# Mutating a nanobody against a Roadblock/LAMTOR2 domain protein

The target was a Roadblock/LAMTOR2 domain-containing protein from Verrucomicrobiae.

Target sequence: MNPQILSSSLAALRHTGSVFGVLLTKGREVLHQDTALPDDRLAELVANLDDIAYYFEQEKRRPDQISFGYDGGNLLLFLRGDLRLLLLHHQVDEVDDLAAAATGFLKDHAMSALVEQWALERSSA

Starting nanobody, numbered sequentially rather than by an antibody scheme: EVQLQASGGGLVQAGGSLRLSCAASGRTFGIIASAWFRQAPGKEREFVTAIFWLAGIASYTDSVKGRFTISRDNAKNTVYLEMNSLKPEDTAVYYCATLVRSRRKSLSDEERYDYWGQGTQVTVSS

Predicted structure:
Amino acid sequence: MNPQILSSSLAALRHTGSVFGVLLTKGREVLHQDTALPDDRLAELVANLDDIAYYFEQEKRRPDQISFGYDGGNLLLFLRGDLRLLLLHHQVDEVDDLAAAATGFLKDHAMSALVEQWALERSSA
Amino acid sequence: EVQLQASGGGLVQAGGSLRLSCAASGRTFGIIASAWFRQAPGKEREFVTAIFWLAGIASYTDSVKGRFTISRDNAKNTVYLEMNSLKPEDTAVYYCATLVRSRRKSLSDEERYDYWGQGTQVTVSS
Repeated sequence: MNPQILSSSLAALRHTGSVFGVLLTKGREVLHQDTALPDDRLAELVANLDDIAYYFEQEKRRPDQISFGYDGGNLLLFLRGDLRLLLLHHQVDEVDDLAAAATGFLKDHAMSALVEQWALERSSA
Repeated sequence: EVQLQASGGGLVQAGGSLRLSCAASGRTFGIIASAWFRQAPGKEREFVTAIFWLAGIASYTDSVKGRFTISRDNAKNTVYLEMNSLKPEDTAVYYCATLVRSRRKSLSDEERYDYWGQGTQVTVSS
């Protein structure tokens, strides 16, 4: 299993459509970020996403994806258990194309195994 | 560090409408969610509704679904509660609350909220 394959796939997502940010977390642990956010702003975003995910888990509504807008662009959030992928993007009409690309990334069984192994290695400190 | 001012309460006849406001000031950066709770005389305070500030996702207790609408205006740091088809059972002091620290608890759990307003009285007469 190769971390370079994961990094290449995340870079491909970053260059899809109008994407200007990519965030991948396991719970509140940041596995990958390619955003222009300072650390304190990133931590607040992660906390917000974790609370939103927890809300849907408690409501027994478990959407695979959530799309919503904000003053700086659009957010497309993918939920797979405690794995969260967020794409920041500008063009609201590209959501279906971005969802297809992100779903392909998330359904890759090798990518899922690499993400879990990569998270375990990063948390060994 | 967040101060909340609830307003917009009053006396209204059954079937009427009111709009409550909850203005936040101080260190409002990083607010995750806001909620309304209410307390009728002689009863425990109960959850009414909440909204996530980032996503605008709202949750409602069953007794107010379809009648109450929560919204937010992030530019004004203000959350609104539009209450329609009011019933005498809605009579209570309405408190707004905000969540700034992530806690894996239900939005309906009052212990989740870090800051509370003083409340505004809503009275619905027959």

All structures and effects on binding were computed, so they are plausible estimates rather than measurements.

## Trial 1: F29->S and R104->Y

The starting nanobody served as the first template. Its F29, in CDR1, rested against target R41 and E44. Its R104, in CDR3, formed a salt bridge with target D50 and met target Y54 through packing and a backbone hydrogen bond, but lay near the target's positively charged R28 and R84.

The calculation disfavored the pair, and the template was kept. The variant could not be placed reliably on the target, and neither mutation could be singled out as the cause.

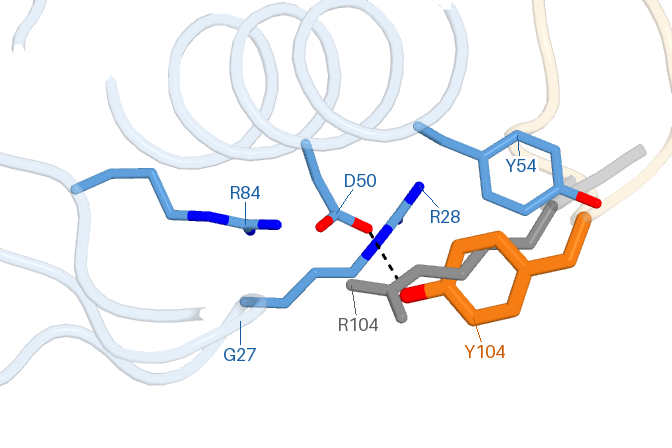
R104->Y near target R28, D50, Y54 and R84, with the old side chain in gray, the new one in orange and target residues in blue. Only one of the repeated predictions is pictured each time, with dashes for its possible hydrogen bonds; the text follows the consensus of the predictions, so the two can differ.

## Trial 2: R103->E and R104->H

In CDR3, R103, which only grazed target D51, became glutamate, while R104, the partner of target D50 and Y54, became histidine.

This variant was predicted to bind more tightly and became the template. E103 made a backbone hydrogen bond to target D51. H104 hydrogen-bonded to target D50 and preserved the interactions with Y54. The loop may have settled better against the target helix, although the trial did not separate the two mutations.

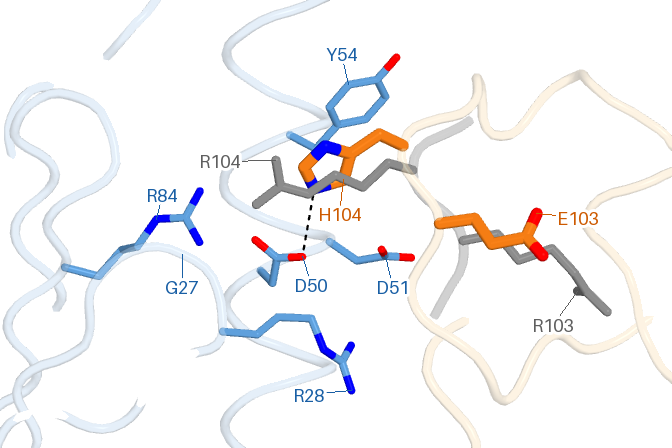
R103->E and R104->H with target R28, D50, D51, Y54 and R84.

## Trial 3: S102->V and S106->V

Two CDR3 serines became valines. S102 had hydrogen-bonded to target R28, D50 and D51, whereas S106 had only brushed target Y54.

Predicted binding was far weaker, and both mutations were discarded. No dependable bound arrangement emerged. Valine has a branched side chain without a hydroxyl, which probably suited the polar surroundings of position 102 poorly, but S106->V may also have contributed.

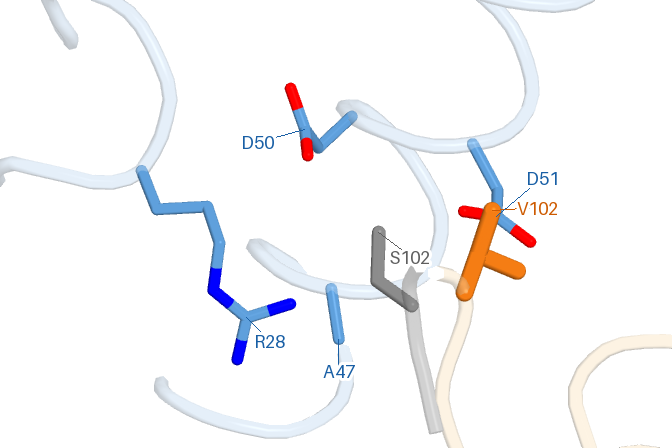
S102->V laid onto the earlier design's pose, with target R28, A47, D50 and D51.

## Trial 4: L99->N

L99 in CDR3, a hydrophobic residue in marginal contact with target D51, was changed to asparagine.

The calculation favored the mutation, and it was carried forward. N99 hydrogen-bonded to target D51, suggesting that an amide was a better neighbor for this acidic residue than a hydrocarbon of similar size. The loop also adjusted: S102 gained a backbone hydrogen bond to target R28 and packing against D51, while E103 lost its backbone bond to that aspartate.

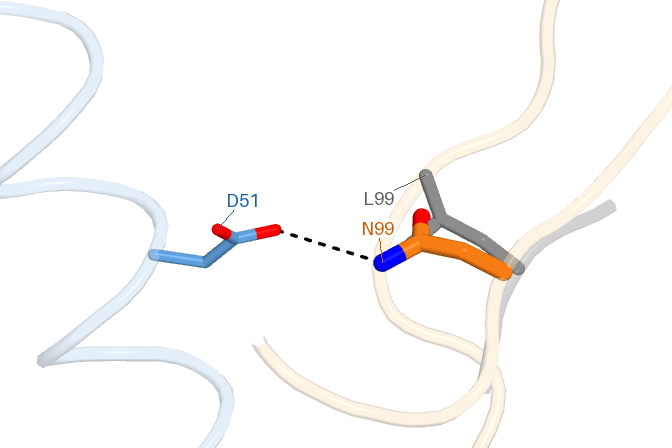
L99->N beside target D51.

## Trial 5: S59->T

S59 in CDR2 lay against target Y55. Threonine retained its hydroxyl and added a methyl group.

Predicted binding was essentially unchanged, so the template kept serine. T59 made only glancing contact with target Y55, which suggested that close packing at this position mattered little.

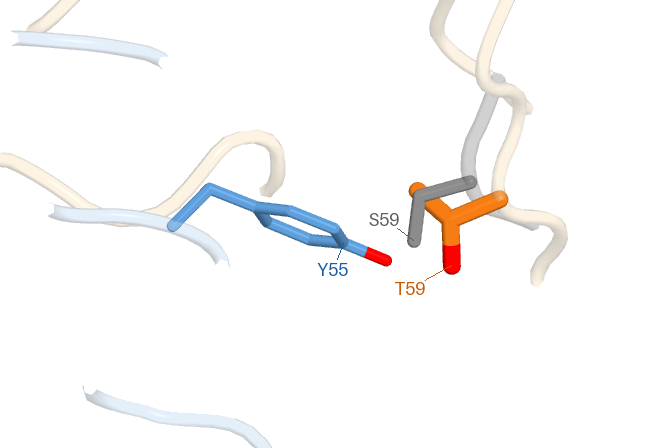
S59->T beside target Y55.

## Trial 6: F52->K and N99->H

F52 in CDR2 packed against target D51, I52 and Y55, and N99 in CDR3 hydrogen-bonded to the same D51. They became lysine and histidine, respectively.

The pair was strongly disfavored by the calculation and was dropped. With no trustworthy model of the complex, the cause could only be inferred. Lysine would put a charge where an aromatic ring had covered largely nonpolar surface, and histidine might not reproduce the hydrogen-bond geometry of asparagine.

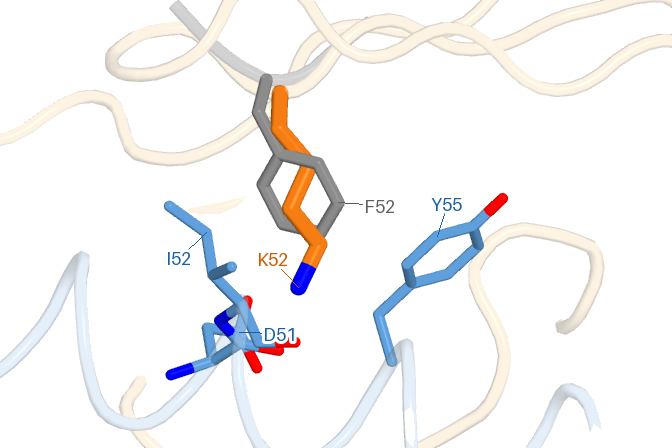
F52->K superimposed on the earlier design's pose, with target D51, I52 and Y55.

## Trial 7: G30->P

G30 in CDR1, which scarcely reached target E44, was replaced by the much more rigid proline.

The calculation showed no clear preference, and glycine stayed. P30 did pack against target E44, but a small nonpolar contact with a charged residue probably offered little.

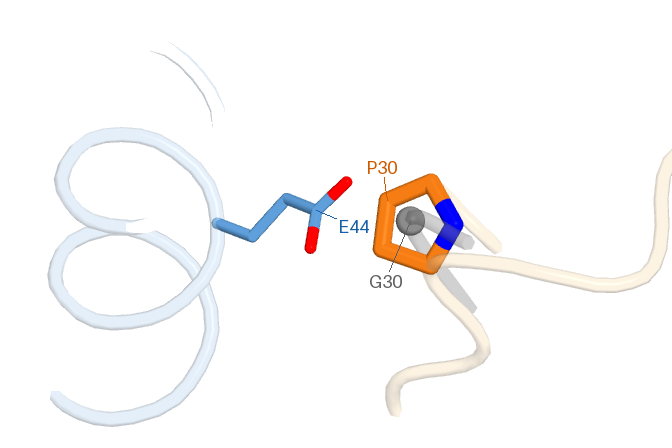
G30->P beside target E44.

## Trial 8: S102->N and K105->L

In CDR3, S102 hydrogen-bonded to target R28, D50 and D51, and K105 lightly touched target Y54. Asparagine and leucine took their places.

The variant was predicted to bind more weakly and was set aside. N102 kept the bonds to target R28 and D50, packed against R28 and D51, and bonded to the backbone of A47, but lost the hydrogen bond to D51. L105 remained peripheral. Either the rearranged polar network or the loss of lysine could have been responsible.

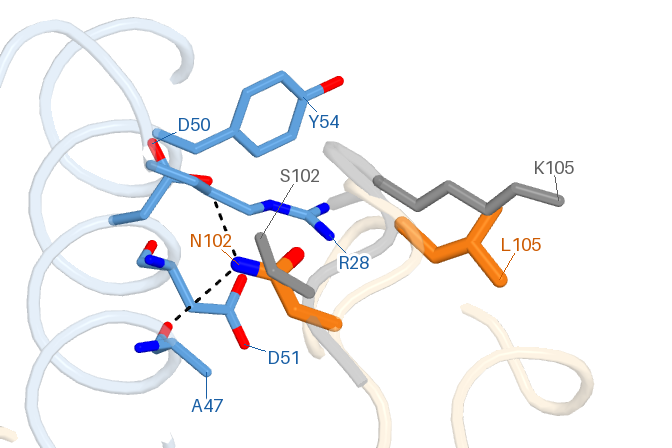
S102->N and K105->L with target R28, A47, D50, D51 and Y54.

## Trial 9: K105->R and L107->E

K105, at the fringe of target Y54, became arginine. L107, also in CDR3, packed against target Y55 and became glutamate.

The calculation strongly disfavored this combination, leaving the template unchanged. The variant's position on the target was uncertain. Because arginine conserved the positive charge, the likelier cause was a carboxylate replacing leucine against an aromatic ring, although that mutation was not tested alone.

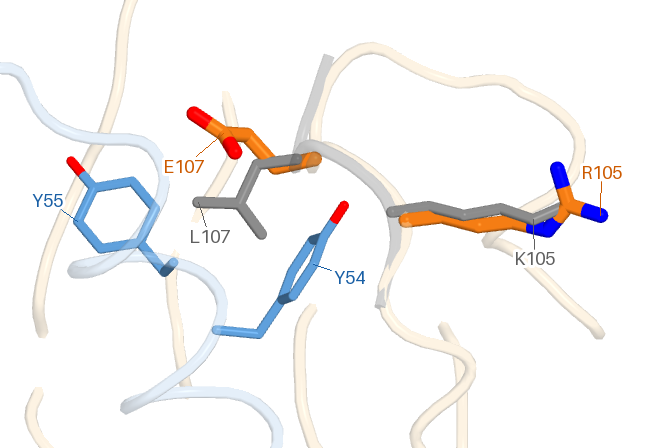
K105->R and L107->E with target Y54 and Y55.

## Trial 10: H104->R

H104 in CDR3, which hydrogen-bonded to target D50 and lay against Y54, was returned to the original arginine.

The two versions were predicted to bind about equally, and histidine was retained. R104 kept the contacts with target Y54 and regained the salt bridge to D50, perhaps offset by repulsion from target R28 and R84. This hinted that R103->E had mattered more in trial 2, though the template had since changed at position 99.

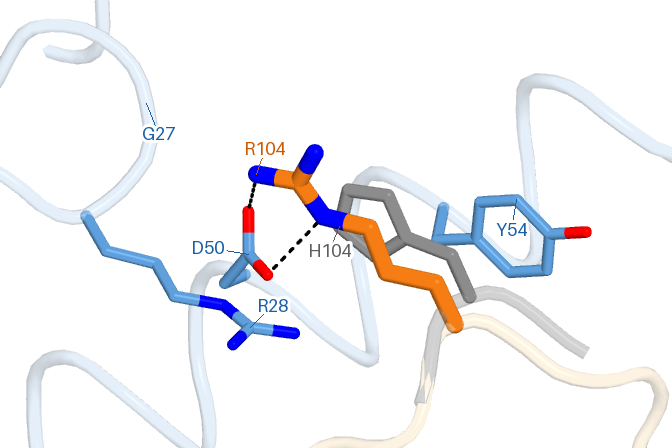
H104->R with target G27, R28, D50 and Y54.

## Trial 11: L54->A and S102->F

L54 in CDR2, nestled against target N48, F68 and L75, was shortened to alanine. S102 in CDR3, bonded to target R28, D50 and D51, was enlarged to phenylalanine.

Much weaker binding was predicted, and neither mutation was kept. The calculation found no convincing complex. Alanine probably left hydrophobic space unfilled, while phenylalanine may have crowded a polar site; either might have sufficed.

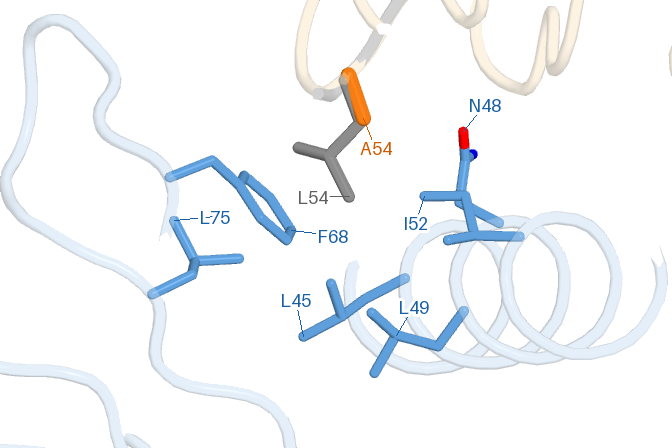
L54->A laid onto the earlier design's pose, with target L45, N48, L49, I52, F68 and L75.

## Trial 12: K105->E

This mutation reversed the charge of K105 in CDR3, which had only slight contact with target Y54.

It was disfavored by the calculation, so lysine remained. E105 touched target Y54 just as lightly, while binder I32, in another loop, lost its packing against target A47. The local contacts did not explain the result; an indirect effect of the charge was possible.

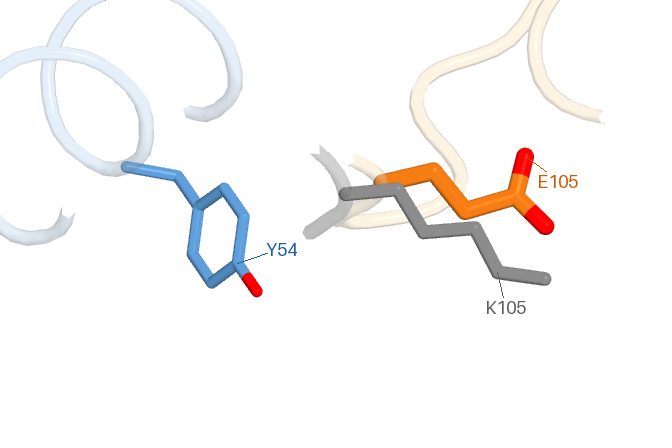
K105->E beside target Y54.

## Trial 13: I32->V

I32 in CDR1 sat against A47, N48 and D51 on the target helix. Valine shortened it by one carbon.

The variant was predicted to bind more weakly, and the template kept isoleucine. V32 still met target N48 and D51 but no longer reached A47, so the extra length of isoleucine apparently filled useful space.

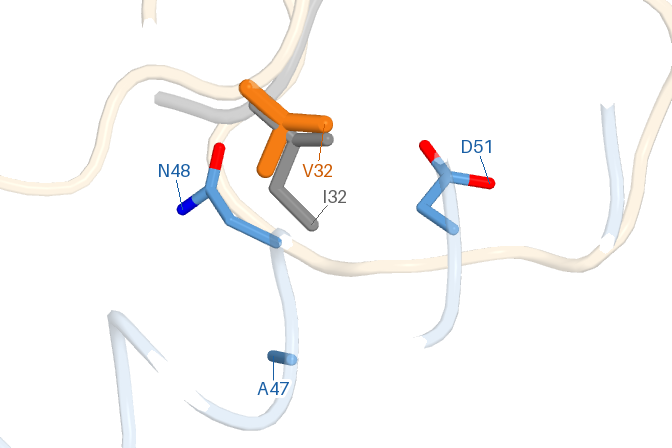
I32->V with target A47, N48 and D51.

## Trial 14: S106->T

S106 in CDR3, in faint contact with target Y54, was changed to threonine.

The mutation made no appreciable difference to predicted binding and was not adopted. T106 merely skimmed target Y54 and Q58, as expected at the edge of an interface. Its tolerance of branching pointed tentatively to S102->V as the main problem in trial 3.

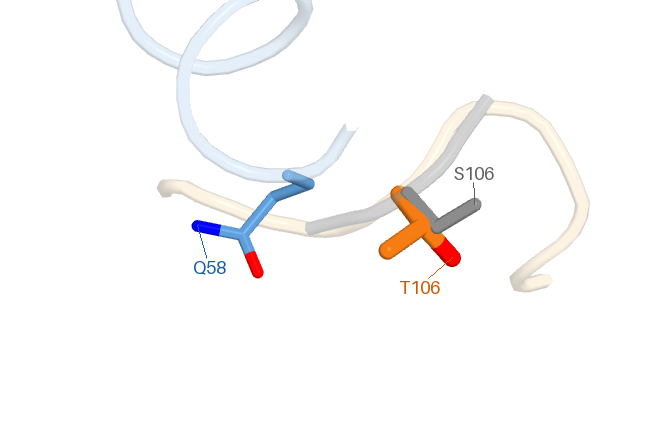
S106->T beside target Q58.

## Trial 15: L54->I and K105->F

L54 in CDR2, packed against target N48, F68 and L75, became its isomer isoleucine. K105 in CDR3, just touching target Y54, became phenylalanine.

The pair was predicted to bind far more weakly and was rejected. No reliable binding geometry was obtained. Branching nearer the backbone may have spoiled the fit at position 54, but every variant that removed the positive charge at position 105 had also been disfavored, so the cause remained ambiguous.

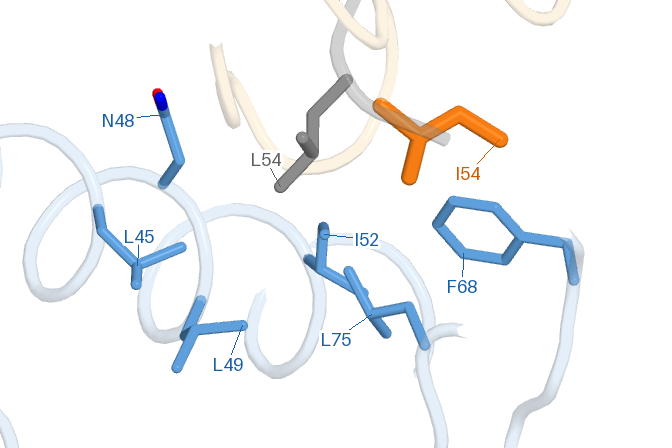
L54->I with target L45, N48, L49, I52, F68 and L75.

## Trial 16: F29->S

F29 in CDR1, which in this template leaned on target E44, was changed to serine, this time alone.

The calculation favored serine, and it entered the template. S29 hydrogen-bonded to target E44, whose carboxylate was probably better served by a hydroxyl than by a phenyl ring. The result cast suspicion on R104->Y in trial 1, with the caveat that the CDR3 background now differed.

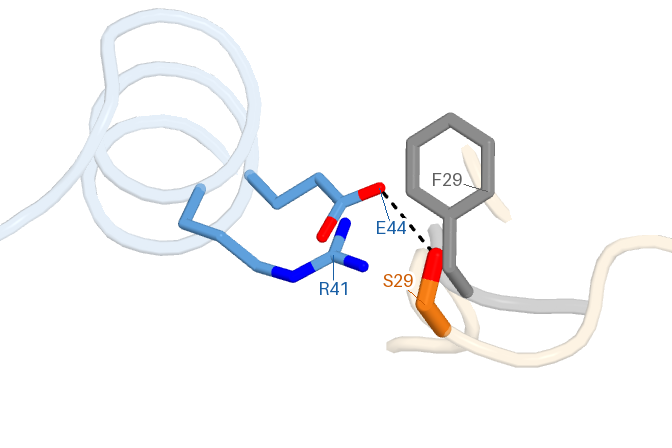
F29->S with target R41 and E44.

## Trial 17: A55->F and A58->T

Two CDR2 alanines were enlarged. A55 packed against target F68, and A58 hardly touched target Y55.

The variant was predicted to bind more tightly and became the template. F55 reached I52 on the target helix and I66, S67, F68, L75 and L77 on its strands, while T58 stayed marginal. Binder I57 gained packing against target I52, and binder L54 gave up its contact with target F68. Filling of this hydrophobic hollow by phenylalanine was the likeliest explanation, although a contribution from T58 could not be excluded.

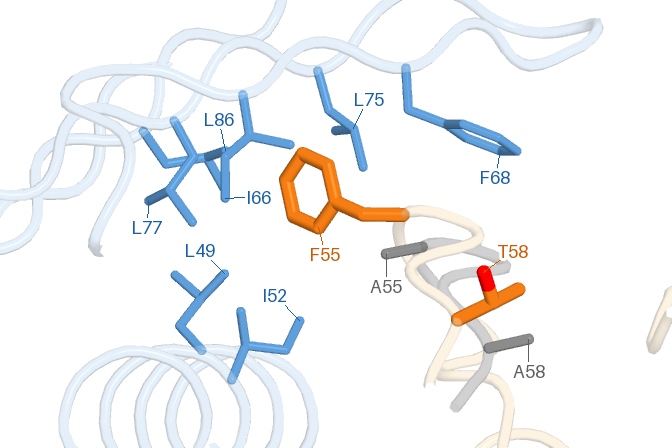
A55->F and A58->T with target L49, I52, I66, F68, L75, L77 and L86.

## The design with F29->S, A55->F, A58->T, L99->N, R103->E and R104->H

The best design combined the mutations from trials 2, 4, 16 and 17. It was predicted to bind far more tightly than the starting nanobody, and its interface was modelled with confidence.

Final sequence: EVQLQASGGGLVQAGGSLRLSCAASGRTSGIIASAWFRQAPGKEREFVTAIFWLFGITSYTDSVKGRFTISRDNAKNTVYLEMNSLKPEDTAVYYCATNVRSEHKSLSDEERYDYWGQGTQVTVSS

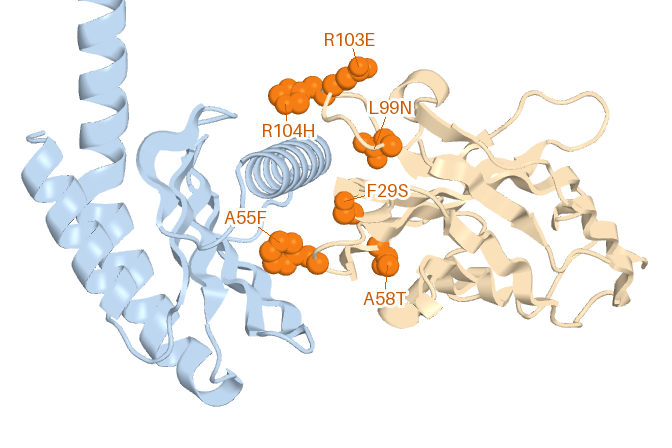
The whole final complex, with the target in pale blue, the binder in pale orange and side chains that differ from the start as orange spheres.

## What the predictions favor against this target

The predictions favored a hydrophobic CDR2 over the nonpolar surface formed by the target's helix and strands. Binder F52, L54, F55 and I57 gathered around target I52, with the large ring of F55 extending toward target I66, F68 and L77. From CDR3, L107 helped cover target Y55.

The acidic stretch of the helix mostly called for polar partners. Target E44 took a hydrogen bond from binder S29 and a salt bridge from R27, and target D51 did likewise with binder N99 and R112. Target D50 was served by the small S102 and by H104, where arginine did about as well. Alongside these, binder position 32 favored isoleucine, long enough to reach target A47.

The calculations argued against shortening I32 or making K105 acidic. Less directly, because the evidence came from paired mutations, they argued against charges at binder positions 52 and 107, replacement of L54, larger residues at 102 and tyrosine at 104. The substitutions tried at binder positions 30, 59 and 106 brought no predicted advantage.